Designing a minibinder for the cell division protein BolA

The target is the cell division protein BolA from Pseudomonadota.

Target sequence: MTSAGPDLQAVLAERLAALEPARLELIDESHLHAGHAGARGGARHFRVRIVSKQFQGLGTLARHRLVYDCVRDLMPHPIHALAIEAGTPPIEGFS

Starting binder: NRRIEERYLAELEALYSPELERVAEEFAAMSRAERLREIEEFLAQGRRMLARYEAAGYPEDEFNAELIVILALLEAAHRRLLAQ

Folding the sequences together gives this model.
Amino acid sequence: MTSAGPDLQAVLAERLAALEPARLELIDESHLHAGHAGARGGARHFRVRIVSKQFQGLGTLARHRLVYDCVRDLMPHPIHALAIEAGTPPIEGFS
Amino acid sequence: NRRIEERYLAELEALYSPELERVAEEFAAMSRAERLREIEEFLAQGRRMLARYEAAGYPEDEFNAELIVILALLEAAHRRLLAQ
Repeated sequence: MTSAGPDLQAVLAERLAALEPARLELIDESHLHAGHAGARGGARHFRVRIVSKQFQGLGTLARHRLVYDCVRDLMPHPIHALAIEAGTPPIEGFS
Repeated sequence: NRRIEERYLAELEALYSPELERVAEEFAAMSRAERLREIEEFLAQGRRMLARYEAAGYPEDEFNAELIVILALLEAAHRRLLAQ
């Protein structure tokens, strides 16, 4: 199995920094997909949990589009698939 | 394939996904024009993504299941909205 540890996660985090996340969690879920279609060539499966003010006012599909735009050149290899959870920061004392 | 999309829509709506649930709730609150715009923008990006998988030699059934599901659901919704 080709390593996709800190180097690939660092690249993902660097690309997603364009969205200025308040929180970013990258979870390698490749072990859940080993032996399945799409795992050929060692391509990885990641879950992205991301919180960004840039998602405010956007529906879920638009949020997913922003994430994919940041990482499109990494897909389908070395990243085969992303599971995206995109949220906004808690709203405190609206202005 | 339309027949596969219709089957996926029925079966995969039973498959829980917080993101799919949020899309459905958002669509219920949108006008027809807003839904079409959102769908068309996502489909355009999704088709560009599919082209990358096809160019790399992946058959469609080896894509990410969530991406395949959402694209199939949105293609079916798009066809229904255009037919109205």

All structures and binding outcomes here are computed predictions, with no laboratory measurements behind them.

Mutant 1. Q: With the starting binder as the template, or best design so far, what do E26→H, R48→E and G57→Y do? A: The mutant is predicted to bind much more weakly. In the template, binder E26 rests against target G59 and T60 and hydrogen bonds to T60, an arrangement histidine may not reproduce. R48→E removes a positive charge near target R72, which looks helpful on paper, but the mutant has no reliable bound structure in which to check that.

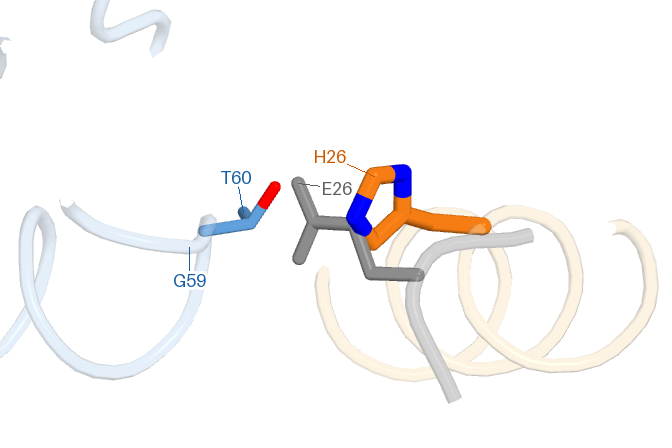
E26→H near target G59 and T60, with the old side chain in gray, the new one in orange and target residues in blue. Dashes in these pictures mark polar contacts in a single prediction; the text counts only contacts that most of the models share.

Mutant 2. Q: What happens with F42→Q, N64→M and L67→M? A: Predicted binding is far weaker, and the binder cannot be placed with confidence. The original F42 packs against target L61 and R65, while binder N64 meets target A81 and binder L67 meets target Y68. Trading an aromatic ring for polar glutamine plausibly costs hydrophobic contact, though either methionine could contribute.

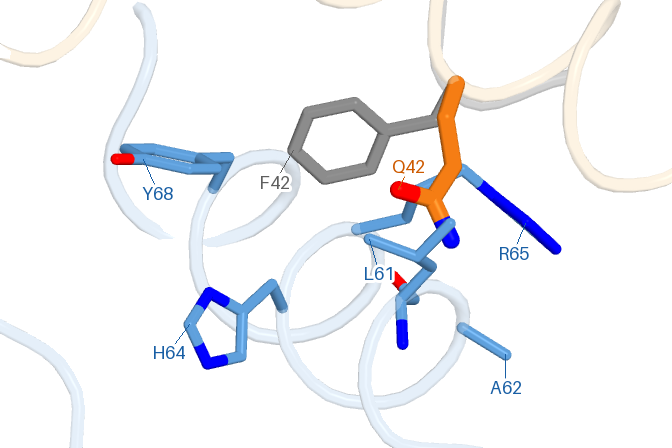
F42→Q overlaid on the template's pose, near target L61, R65 and Y68.

Mutant 3. Q: How does L15→R fare alone? A: It is predicted to bind about as tightly as the template, which stays unchanged. Binder L15, in helix 1, has no lasting contact with the target, and arginine only grazes target H33. The position seems too peripheral to matter much.

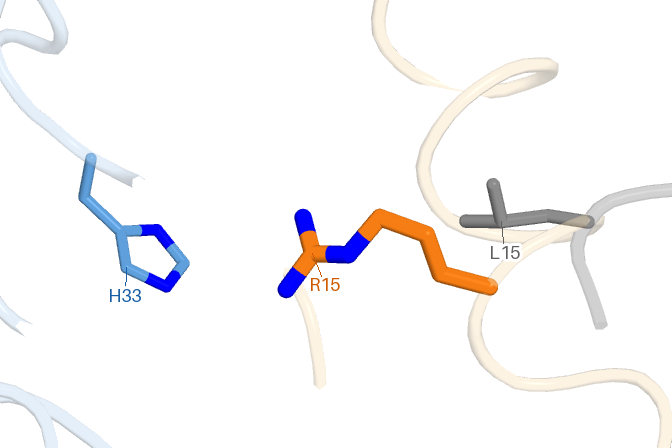
L15→R beside target H33, with the old binder overlaid on the new pose.

Mutant 4. Q: And A65→P, at the start of helix 3? A: Predicted binding hardly moves, and the edit is not kept. Alanine makes no consistent contact, while proline just brushes target H36 and H80. Proline is often tolerated in a helix's first turn, which may apply here.

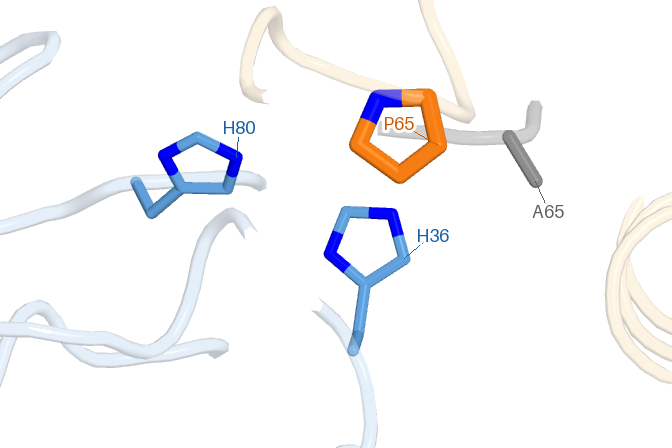
A65→P with target H36 and H80.

Mutant 5. Q: What comes of combining E26→R, F27→W and Q45→G? A: This mutant is expected to bind much more weakly. Besides the E26 hydrogen bonds, the edits disturb binder F27, which lies against target L61, and binder Q45, which hydrogen bonds to target D69 and the R65 backbone. Glycine has no side chain for that job and may loosen helix 2, but no dependable complex emerges to show what gives way.

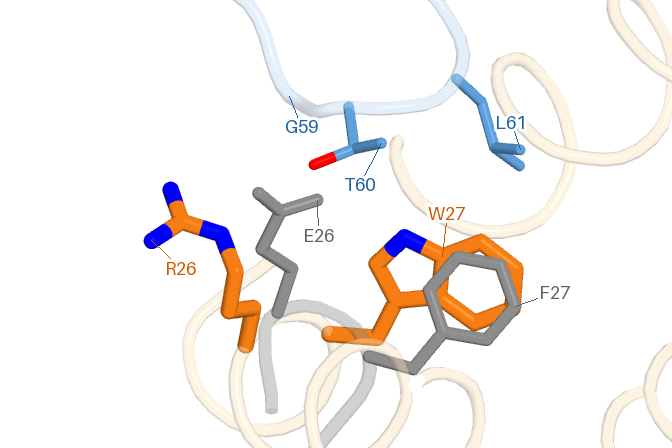
E26→R and F27→W overlaid on the template's pose, with target G59, T60 and L61.

Mutant 6. Q: What about E26→Y, F42→T and M49→H? A: Binding is predicted to weaken sharply, leaving the binder's placement uncertain. In the template, M49 reaches from helix 2 to target Y68, R72 and M75. Making both it and binder F42 more polar probably erodes that helix's packing, while tyrosine may fit poorly beside target T60.

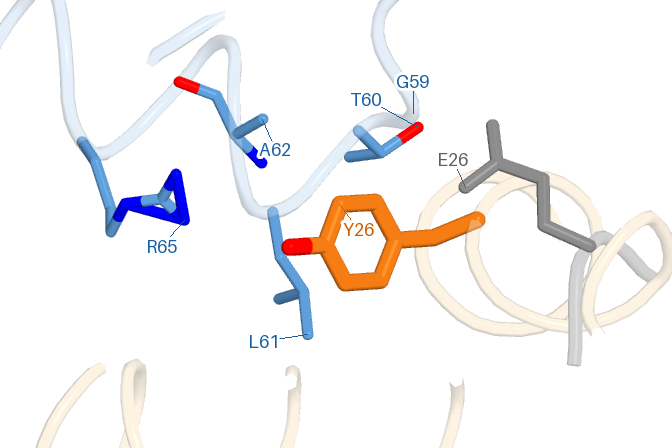
E26→Y overlaid on the template's pose, near target G59, T60 and L61.

Mutant 7. Q: How do E26→R, F63→L and E66→D compare with the template? A: They give much weaker predicted binding, with no trustworthy bound model. Binder F63 only skims target H80, and binder E66 only skims target A83. Suspicion therefore falls on the charge reversal at position 26, although this mutant does not isolate it.

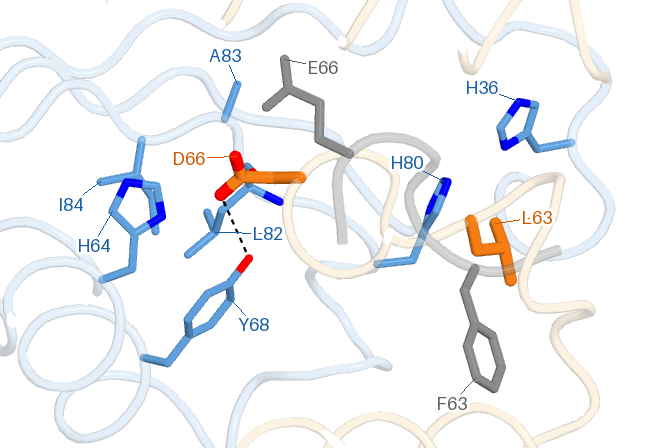
E66→D and F63→L near target H64, H80 and A83.

Mutant 8. Q: Where do E26→S, R48→D and Y58→N lead? A: The result is predicted to bind far more weakly and finds no convincing docked position. Binder Y58 normally extends from a loop onto target P76 and H80. Asparagine offers much less surface than that ring, and serine may be too short to replace binder E26.

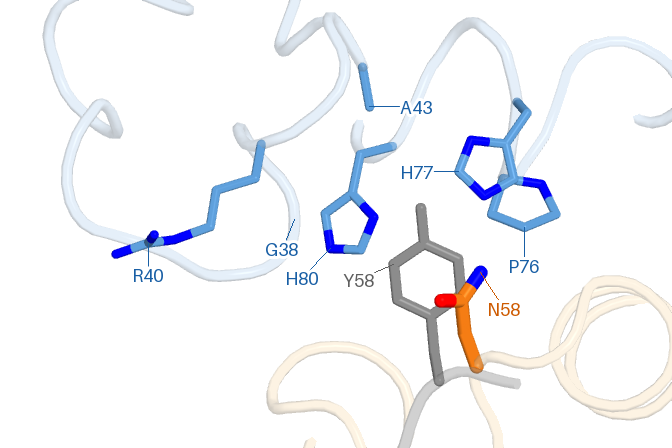
Y58→N near target R40, P76 and H80.

Mutant 9. Q: What does the single edit F27→Y do? A: It makes predicted binding much weaker. Binder F27, in helix 1, packs against hydrophobic target L61, and tyrosine adds only a hydroxyl. That group may crowd the site or be buried without a partner, but the mutant's placement is too uncertain to tell.

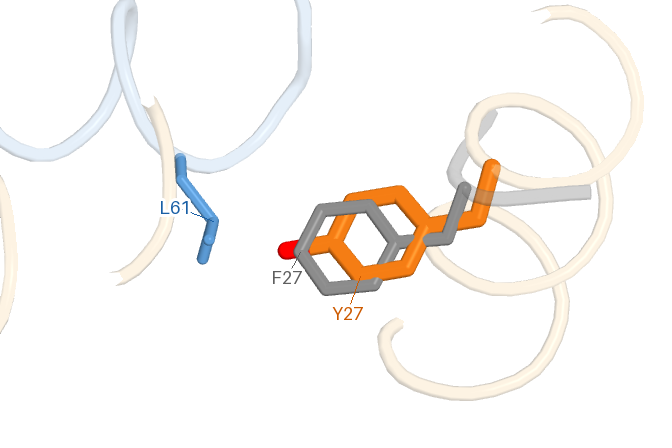
F27→Y beside target L61.

Mutant 10. Q: What is the effect of I68→D in helix 3? A: Predicted affinity is essentially unchanged, so the starting binder remains the template. Neither isoleucine nor aspartate keeps contact with the target, which probably explains why such a large chemical change counts for so little.

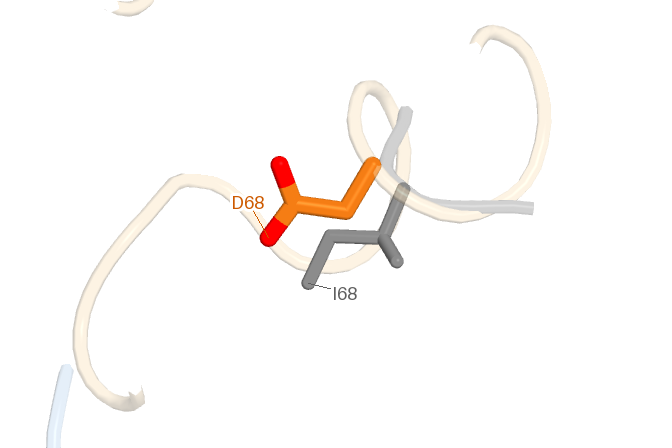
I68→D, with no target residue close enough to draw.

Mutant 11. Q: What follows from E19→K in helix 1? A: The mutant is predicted to bind much more tightly and becomes the template. Glutamate packs against and hydrogen bonds to target H64. Lysine does the same, but also lies against target T60 and hydrogen bonds to the backbone of target I84. Its longer reach and ability to donate to a backbone carbonyl likely explain the gain. Elsewhere, binder F42 picks up target Y68, binder R52 shifts its packing from target R72 to D73, and binder E62 loses its salt bridge to target R40.

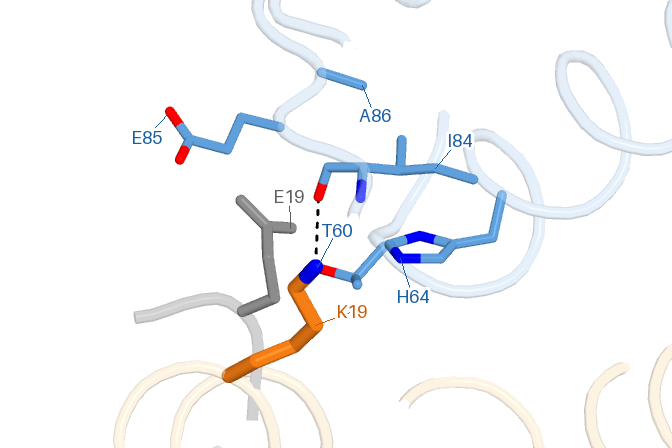
E19→K with target T60, H64 and I84.

Mutant 12. Q: With K19 in place, how do R22→T, Q45→E and N64→F perform? A: Computed binding is far weaker, and no reliable complex forms. Binder Q45 hydrogen bonds to target D69, so glutamate would put a negative charge beside another. Phenylalanine may also be too bulky against target A81, whereas binder R22 has only a glancing contact with target T60 to lose.

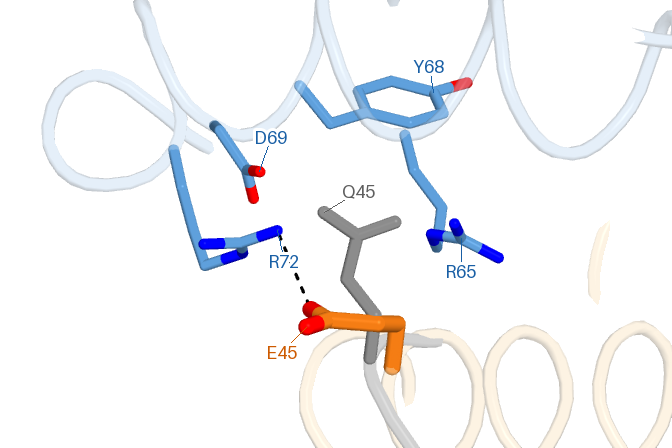
Q45→E among target R65, Y68, D69 and R72.

Mutant 13. Q: What do E26→H, F42→Y and E66→F bring? A: The mutant is predicted to bind much more weakly, with no settled position on the target. In the current template, binder E66 packs against target A83 and hydrogen bonds to target H64 and the I84 backbone. A phenylalanine side chain cannot make those bonds, though the other edits also alter interface residues and may share the blame.

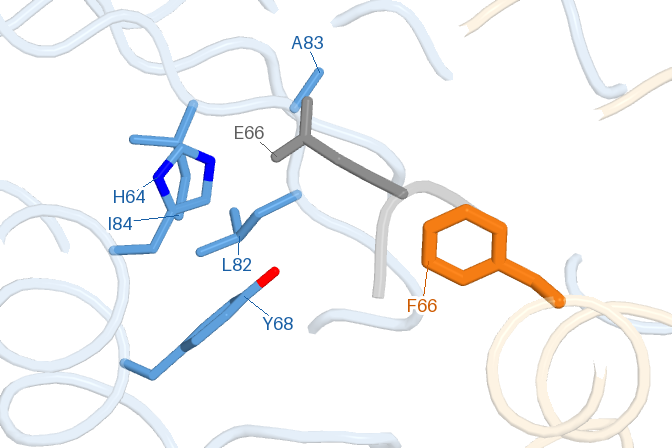
E66→F overlaid on the template's pose, near target H64, A83 and I84.

Mutant 14. Q: What if the edits are E38→A, E41→R and E66→K? A: Predicted binding weakens greatly. Binder E41 forms a salt bridge with target R65, and binder E38 sits close by, so these edits probably turn attraction into repulsion. Lysine could also disrupt the hydrogen bonds of binder E66, although the mutant's own contacts cannot be modelled reliably.

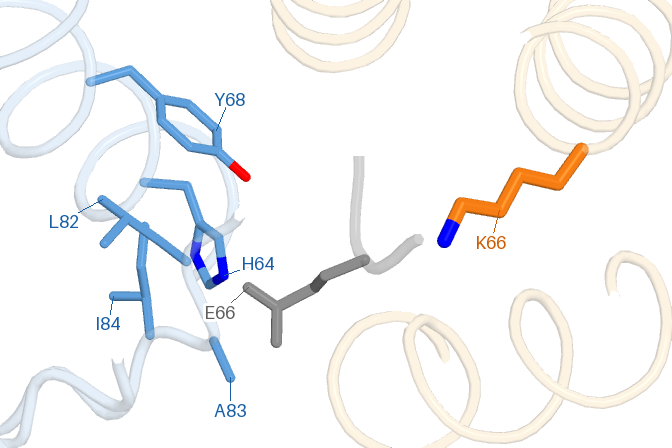
E66→K overlaid on the template's pose, with target H64, A83 and I84.

Mutant 15. Q: How does the template respond to V23→Y, E38→I and E62→N? A: Much weaker binding is predicted, without a credible bound arrangement. Binder V23 fits against target T60 and L61, where tyrosine may simply be too large. Binder E62 touches target H36 and A37, and binder E38 lies near target R65, so removing those acids could matter too.

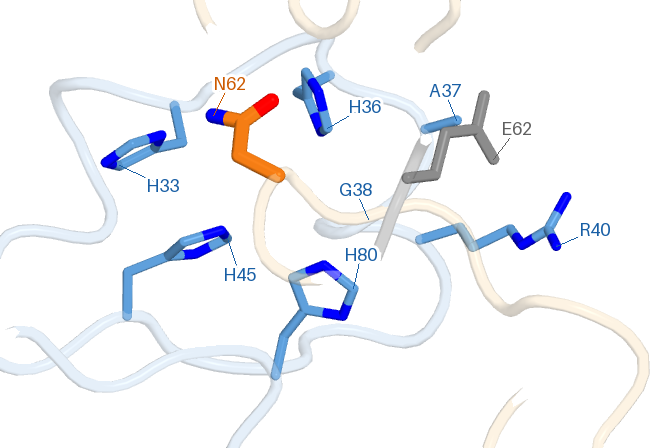
E62→N overlaid on the template's pose, near target H36, A37, R40 and H80.

Mutant 16. Q: And A56→G, E66→R and L74→F? A: This combination is expected to bind far more weakly, and its docking is unresolved. Arginine reverses the charge that faces target H64, while phenylalanine enlarges a helix 3 side chain already resting on target L61. Either could be costly. Binder A56 scarcely reaches target P76, but glycine might fray helix 2.

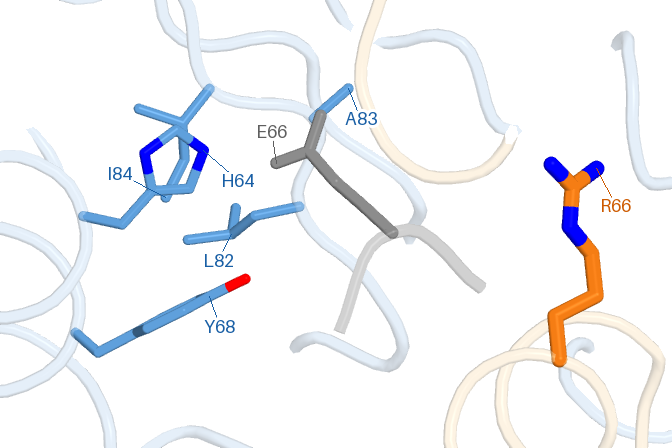
E66→R overlaid on the template's pose, beside target H64, A83 and I84.

Mutant 17. Q: What results from L15→R, N64→P and L71→M? A: The mutant is predicted to bind more tightly, and all three edits enter the template. Binder P64 packs against target A81 just as asparagine does, and positions 15 and 71 make no steady contact before or after. Binder E62 regains its salt bridge to target R40, while binder F42 and Q45 lose contact with target Y68, and F42 also with target H64. These contacts do not clearly explain the gain. Proline may stiffen the loop, but no single edit can take the credit.

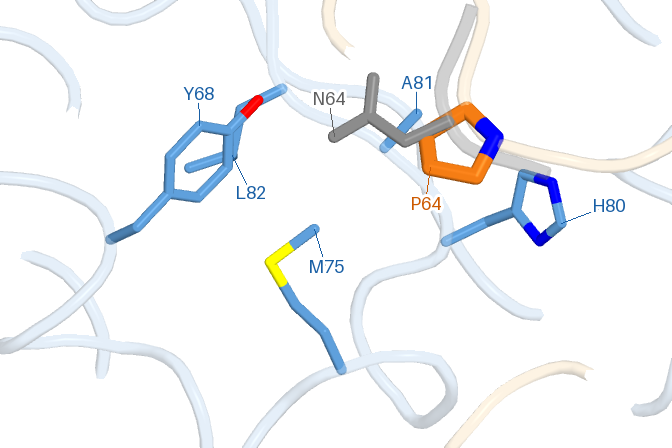
N64→P near target H80, A81 and L82.

Mutant 18. Q: What does E26→Q do by itself? A: Predicted binding stays about level, and the template keeps E26. Glutamine retains the contact with target G59 and the hydrogen bonds to target T60, though its packing on T60 fades. Binder R52 gains packing on target R72, and binder E66 loses its bond to target H64. Shape and hydrogen bonding seem to matter more than charge at position 26.

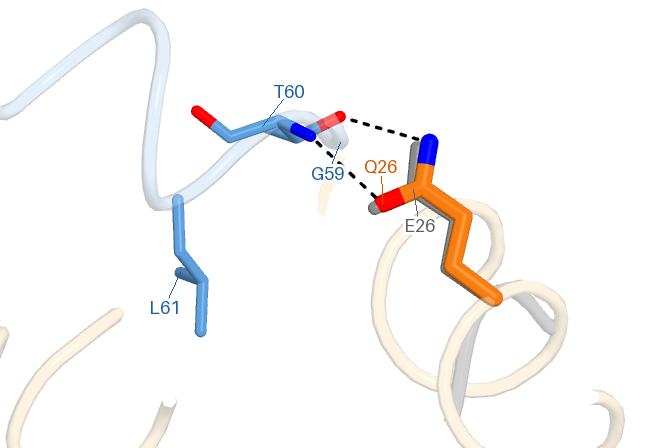
E26→Q with target G59, T60 and L61.

Mutant 19. Q: How do F42→V, E62→V and F63→L turn out? A: The mutant is predicted to bind much more weakly and is set aside. Binder V42 still meets target L61 and R65, and binder L63 grazes target H80 as phenylalanine does. Binder V62 keeps the backbone hydrogen bond to target H80 but loses the salt bridge to target R40. Despite new contacts at target L61 and A62, binder P64 lets go of target A81, and binder E66 of target H64 and A83, suggesting that the loop region sits less snugly.

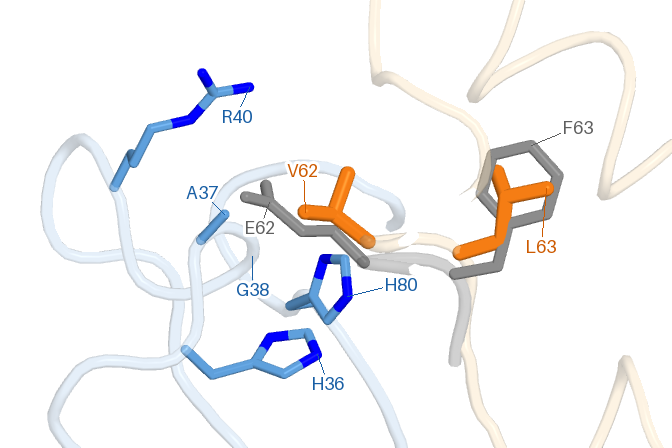
E62→V and F63→L near target H36, R40 and H80.

The best design overall is mutant 17, which carries L15→R, E19→K, N64→P and L71→M and is predicted to bind much more tightly than the starting binder.

Final binder: NRRIEERYLAELEARYSPKLERVAEEFAAMSRAERLREIEEFLAQGRRMLARYEAAGYPEDEFPAELIVIMALLEAAHRRLLAQ

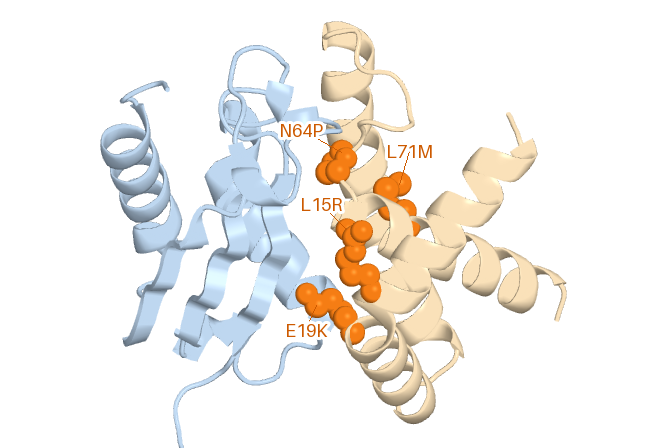
The final complex, with the target in pale blue, the binder in pale orange and side chains that differ from the start as orange spheres.

So what does BolA want from a binder? The predictions most clearly favor lysine at binder position 19, reaching target H64 and the I84 backbone. They also favor nonpolar side chains around target L61, supplied by binder V23, F27, F42 and L74, and glutamate or glutamine at position 26 to hydrogen bond with target T60.

Along helix 2, the favored design pairs binder E38 and E41 with target R65, binder Q45 with target D69, and binder M49 with target Y68 and M75. Binder Y53 and Y58 cover target P76 and H80, while binder E62, P64 and E66 engage target R40 and the A81 to I84 strand. Support for these choices is less direct, since it comes from modelled contacts and combined edits.

Binder positions 15, 65 and 68 tolerate the substitutions tried. The clearest thing to avoid is tyrosine at position 27. The predictions also disfavor combinations that put positive charge at 41 or 66, add bulk at 23, replace F42 or Q45, or give position 26 a side chain shaped unlike glutamate.